Biochemist: The binder covers a largely polar stretch of strands and neighbouring loops on an integron gene cassette protein from an uncultured bacterium.

The target sequence is: MSRRTWFTRCLPALTVAGTLTLTACSAGASKSSCENGRCTATATGEVNISLPDLNSTLEVQNIGNKEAVVEVNDQRATIAAGDTATVGGLSVKVVTVDGDKADFEITRAG

The starting minibinder, 79 residues long, is: GDEFVRRMRRALPRASNSYHYVKGIRRILEAMEEHPEKAALYRIVLREYVDAFRAFLRLKGKERLYAANMAAYEAELAQ

Co-folded model of the target and the binder:
Amino acid sequence: MSRRTWFTRCLPALTVAGTLTLTACSAGASKSSCENGRCTATATGEVNISLPDLNSTLEVQNIGNKEAVVEVNDQRATIAAGDTATVGGLSVKVVTVDGDKADFEITRAG
Amino acid sequence: GDEFVRRMRRALPRASNSYHYVKGIRRILEAMEEHPEKAALYRIVLREYVDAFRAFLRLKGKERLYAANMAAYEAELAQ
């Protein structure tokens, strides 16, 4: 087993015994993708989402009642579905909320 | 001494949020993969970061948010 296989499987790859799954490196309840400083993510429940392209982690603390509670760099916000807020230097849009699942669009603020 | 180890140890006391710990740990894991001949040395620094992160998470009440990350880090340390 090579060390590069471990790293590759942690970031994009499927779960293997004793290693992390694709997206499961971030807790198994989230998925994210970034392109040119624009990230999209999906979360279910309480989870952290690593956003290395934005040099940040989006901490999703609660989802429900058509809103999400998020924290970035120790700044917390409650954001309704369809709304955008600046949180910890990021622009965070909650695109949809369905039960305890939410979709996000995240960019640097500014 | 090893330049990477010195740099990572100097940065650790300045870590101030969850992202700083996660980034530092990722850099150590990548360094272990890139330099397998130094993996045992770098695992020592990895232990330092993981222990500090666990203490930070406990202090902030965020242990549950990072439970999967911590489990993966501990598995790497057990090798």

How do they meet?

Structural biologist: Every structure and outcome here is computed, and none is measured. The binder's second helix reaches target W6, N55, S56 and E59, while its fourth lies against target E46, V47, N48 and E59.

Biochemist: What does R26Q do in the binder's second helix?

Structural biologist: That mutant is predicted to bind worse. R26 only grazes target S50 and P52, and with glutamine the binder cannot be placed reliably. Arginine's reach or charge may matter, but such faint contacts explain little.

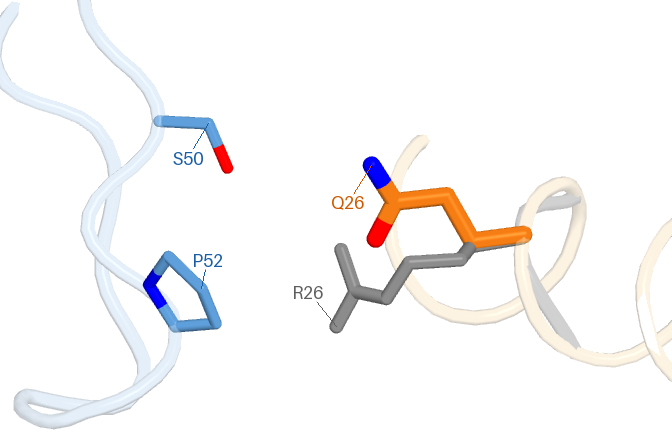
R26Q near target S50 and P52, overlaid on the earlier pose, with the old side chain gray, the new one orange and target residues blue. Dashes in these pictures mark polar contacts in a single prediction; a bond that most other predictions lack is treated as absent in the text.

Biochemist: And K62L, in the fourth helix?

Structural biologist: It is predicted to be very harmful. K62 forms salt bridges with target E59, E71 and D74, and the mutant has no dependable pose. Leucine presumably leaves that acidic cluster without a positive partner.

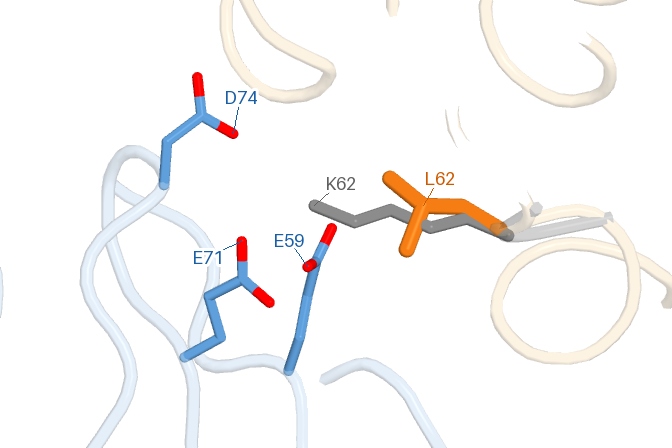
K62L overlaid on the earlier pose, with target E59, E71 and D74.

Biochemist: What about Y19H, early in the second helix?

Structural biologist: This mutant is predicted to bind far better and becomes the working design. Tyrosine rests against target N55 and S56 and hydrogen bonds to N55. Histidine keeps those contacts, adds hydrogen bonds to the backbone of both, and also bonds to and lies against target T57. Its compact ring, able to donate and accept hydrogen bonds, seems to suit this polar strand. As the pose shifts, binder K23 gains a hydrogen bond to target N55, and binder K62 loses its bridge to target D74.

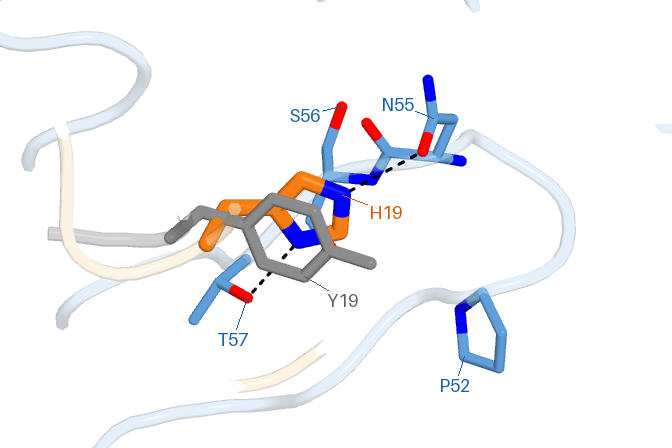
Y19H with target P52, N55, S56 and T57.

Biochemist: Suppose H19S is combined with L65M.

Structural biologist: The pair is predicted to bind far worse. Serine only brushes target N55, S56 and T57, losing histidine's hydrogen bonds. In the fourth helix, methionine keeps leucine's packing against target E46, V47, E59 and Q61 and its backbone hydrogen bond to N48, against which it now also rests. The contacts point toward H19S, though this mutant cannot separate the edits.

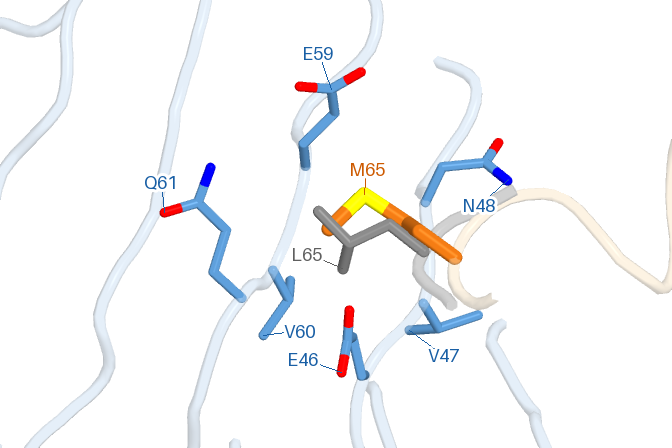
L65M with target E46, V47, N48, E59, V60 and Q61.

Biochemist: And L65M with K23N?

Structural biologist: Together they are predicted to be harmless, with no gain, so neither is kept. The shorter asparagine loses lysine's hydrogen bond to target N55, methionine sits as it did before, and binder R64 loses its salt bridge to target E46. Both polar contacts look dispensable here, and the tolerance of methionine adds to the suspicion of H19S.

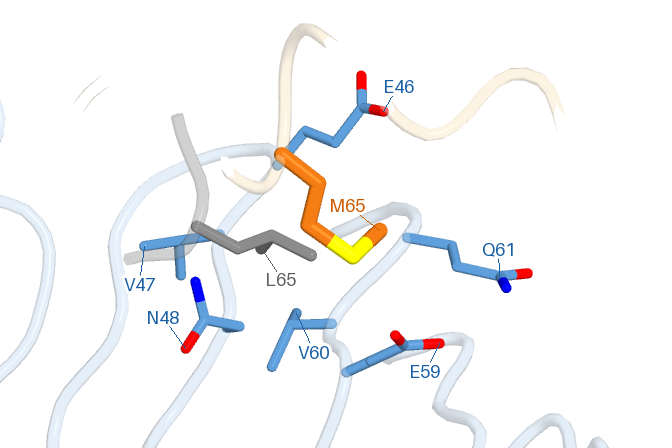
L65M with target E46, V47, N48, E59, V60 and Q61.

Biochemist: How does E63T with N69E fare?

Structural biologist: Far worse binding is predicted, with no trustworthy pose. Both sit in the fourth helix, where E63 has no lasting target contact and N69 hydrogen bonds to target N48. Glutamate cannot donate a side-chain hydrogen bond as asparagine can, and it brings negative charge toward an acidic surface. That makes N69E the likelier cause, but E63T is not excluded.

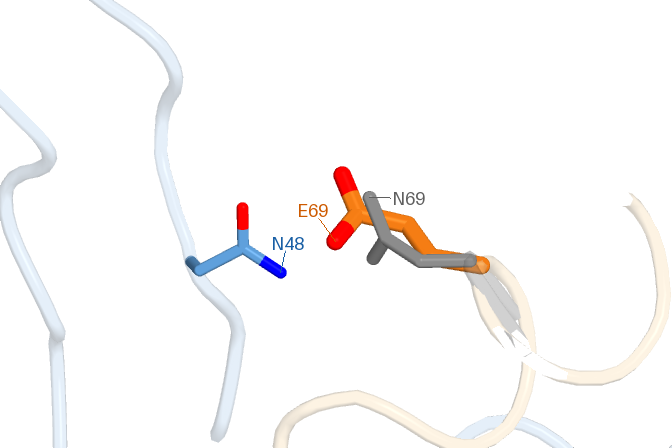
N69E overlaid on the earlier pose, with target N48.

Biochemist: What happens with K62E and R64F?

Structural biologist: That combination is predicted to be very harmful, and the binder's placement becomes uncertain. K62 bridges to target E59 and E71, and R64 to target E46. The mutant removes both positive charges and puts an acid at 62, where repulsion is plausible. This fits K62L, although the blame cannot be divided here.

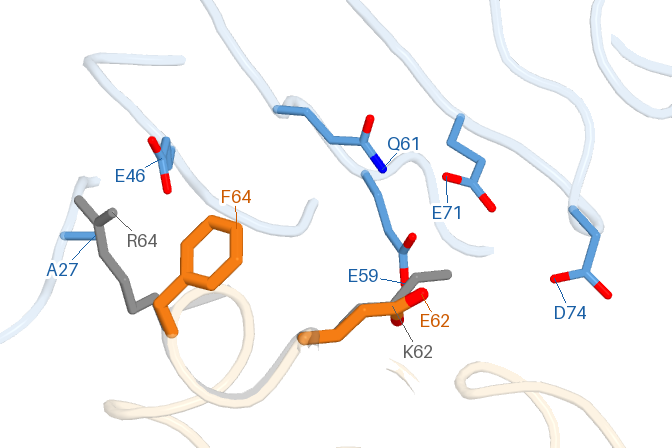
K62E and R64F overlaid on the earlier pose, with target A27, E46, E59, Q61, E71 and D74.

Biochemist: Take H19S together with H35N.

Structural biologist: The mutant is predicted to bind far worse, and no reliable pose emerges. H35 lies in a binder loop without a steady hold on the target, whereas H19 bonds along target N55, S56 and T57. H19S is now common to two large losses, though each has an accompanying edit.

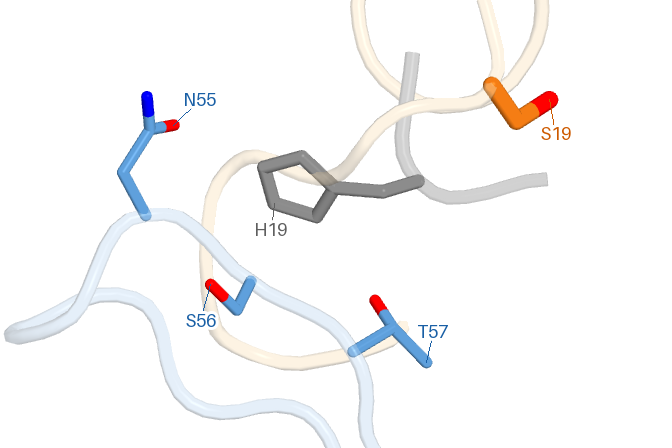
H19S overlaid on the earlier pose, with target N55, S56 and T57.

Biochemist: What about the neighbouring position, with S18K?

Structural biologist: Lysine there is predicted to be very harmful. S18 hydrogen bonds to target E59, and the mutant has no convincing placement. A positive charge might seem a good match for that acid, but binder K62 already pairs with it, and a long side chain may not fit where serine does.

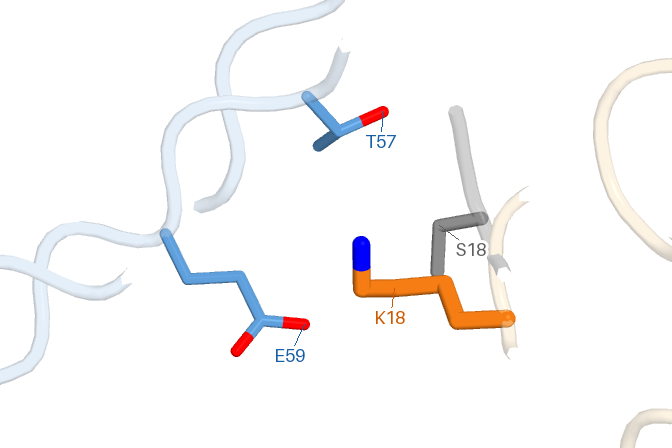
S18K with target T57 and E59.

Biochemist: What does R64K do?

Structural biologist: It is predicted to be harmless, leaving things about level, and is not carried forward. Lysine keeps the positive charge and the salt bridge to target E46, and also leans against that residue. The pose shifts, bringing binder Y73 against target W6 and costing binder H19 its bond to the backbone of target S56.

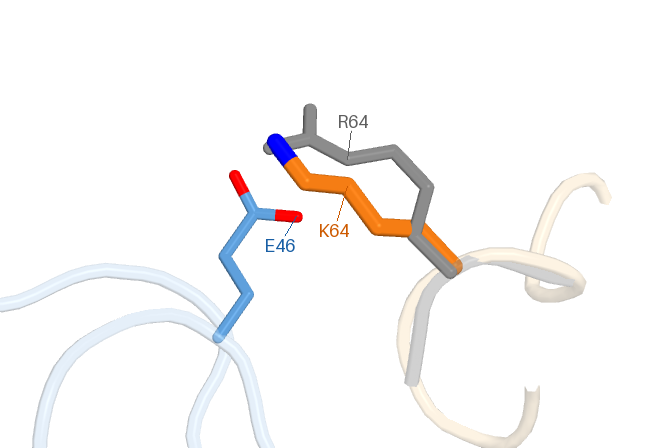
R64K with target E46, the old binder overlaid on the new pose.

Biochemist: And S18E?

Structural biologist: It is predicted to bind far worse, without a dependable pose. Glutamate replaces the hydroxyl that bonds to target E59 with a like charge. Since lysine also does badly, the shared problem may be extra length or loss of serine's short hydrogen bond, more than the sign of the charge.

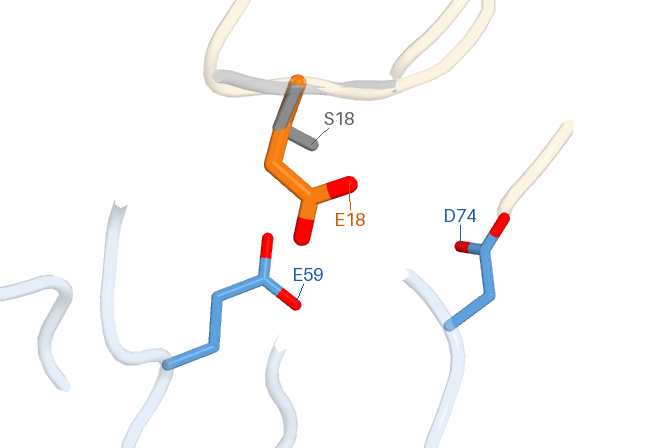
S18E overlaid on the earlier pose, with target E59 and D74.

Biochemist: How does R64F do alone?

Structural biologist: The edit is predicted to be harmless but no improvement, so the working design keeps arginine. The salt bridge to target E46 disappears, and the ring lies against that residue in a shifted pose. Position 64 apparently needs no charge, which makes K62E the probable cause of the earlier pair's loss.

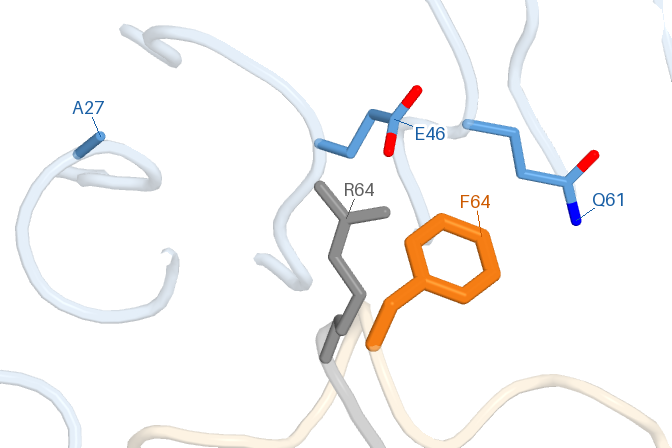
R64F with target A27, E46 and Q61.

Biochemist: What about L29W with M70F?

Structural biologist: This mutant is predicted to bind better, and both edits enter the working design. L29, in the second helix, has by now no steady target contact, while tryptophan reaches target W6 and R9. Its broad ring is suited to aromatic and arginine neighbours. Position 70, in the fourth helix, has no persistent target contact before or after. The pose also shifts, and binder L65 gains a hydrogen bond between its backbone and that of target N48. Neither edit can take the credit alone.

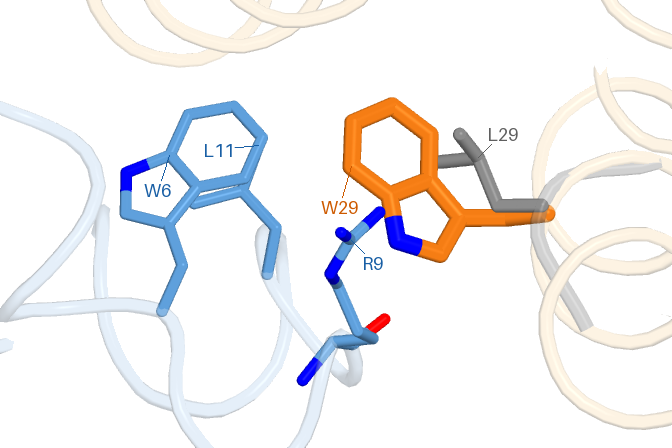
L29W with target W6, R9 and L11, the old binder overlaid on the new pose.

Biochemist: And H19S by itself, on that working design?

Structural biologist: On its own it is predicted to be very harmful. Histidine bonds to the backbone of target N55, S56 and T57 and to the side chains of N55 and T57. Serine retains only the bond to the T57 backbone, and in the shifted pose binder K23 loses target N55. This isolates the edit: serine seems too short to span the strand, while the original tyrosine is perhaps too bulky to fit as closely as histidine.

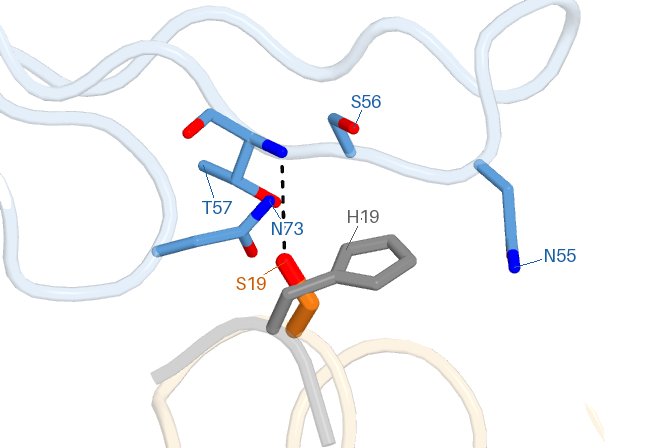
H19S with target N55, S56, T57 and N73.

Biochemist: What comes of S16E with W29L?

Structural biologist: They are predicted to be harmless overall, and the working design is unchanged. Position 16, in a binder loop, only skims target D74 with either residue. Leucine gives up tryptophan's contacts with target W6 and R9, while the pose shifts and binder Y66 settles against target T57. So W29 is not clearly essential. F70 may contribute indirectly, or S16E may offset a loss; the contacts do not decide it.

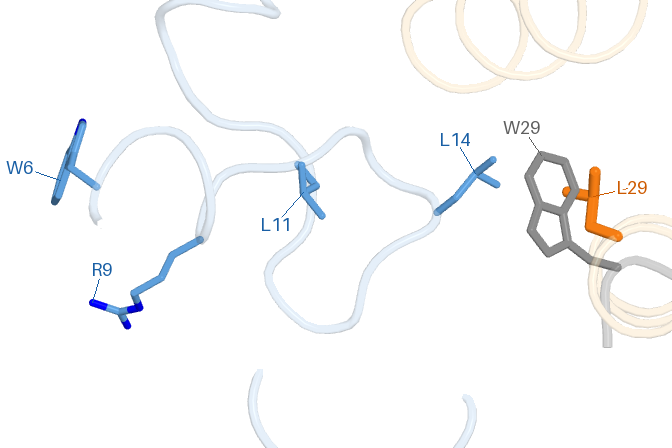
W29L with target W6, R9, L11 and L14.

Biochemist: And E33S with Y66T?

Structural biologist: Binding is predicted to be far worse, and the pose becomes unreliable. E33, in the second helix, makes only glancing contact with target R9. Y66, in the fourth, lies against target N48 and E59 and hydrogen bonds to E59. Threonine has a hydroxyl but lacks the ring and reach, so Y66T is the likelier cause, though it is not isolated.

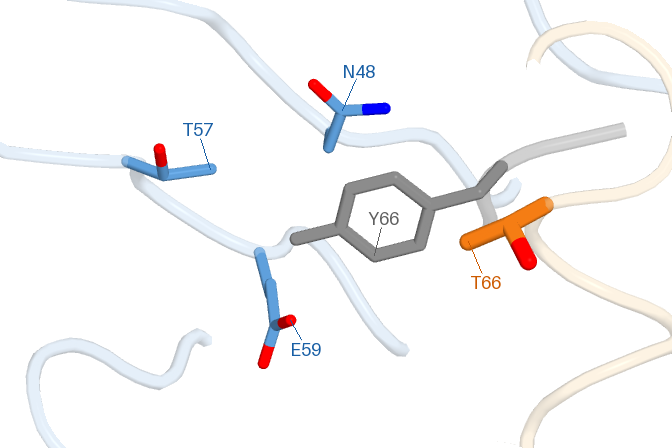
Y66T overlaid on the earlier pose, with target N48, T57 and E59.

Biochemist: Which design is best overall?

Structural biologist: The one carrying Y19H, L29W and M70F, which is predicted to bind far better than the start, with a confidently modelled interface.

Its sequence is: GDEFVRRMRRALPRASNSHHYVKGIRRIWEAMEEHPEKAALYRIVLREYVDAFRAFLRLKGKERLYAANFAAYEAELAQ

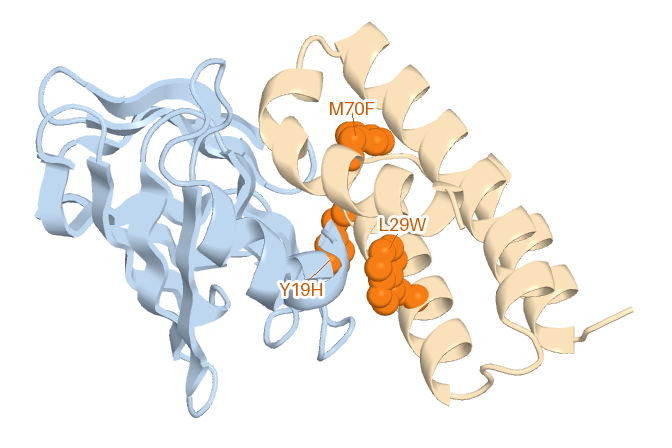
The whole final complex, with the target pale blue, the binder pale orange and side chains that differ from the start as orange spheres.

Biochemist: So what does this target want from a binder?

Structural biologist: The predictions favor histidine at binder position 19, bonding along target N55, S56 and T57, a small serine at 18 beside target E59, and a positive lysine at 62 against target E59 and E71. They also favor keeping binder R26, which ends up hydrogen bonding to target S50. Binder Y66 and N69, around target N48 and E59, look worth preserving, though that evidence comes from paired edits.

Binder position 65 accepts leucine or methionine against the strands, and 64 accepts arginine, lysine or phenylalanine. W29 with F70 is favored as a pair, with each one's share unresolved. The predictions argue against long charged residues at 18, serine at 19, a hydrophobic or acidic replacement at 62 and, less certainly, an acid at 69 or a short side chain at 66.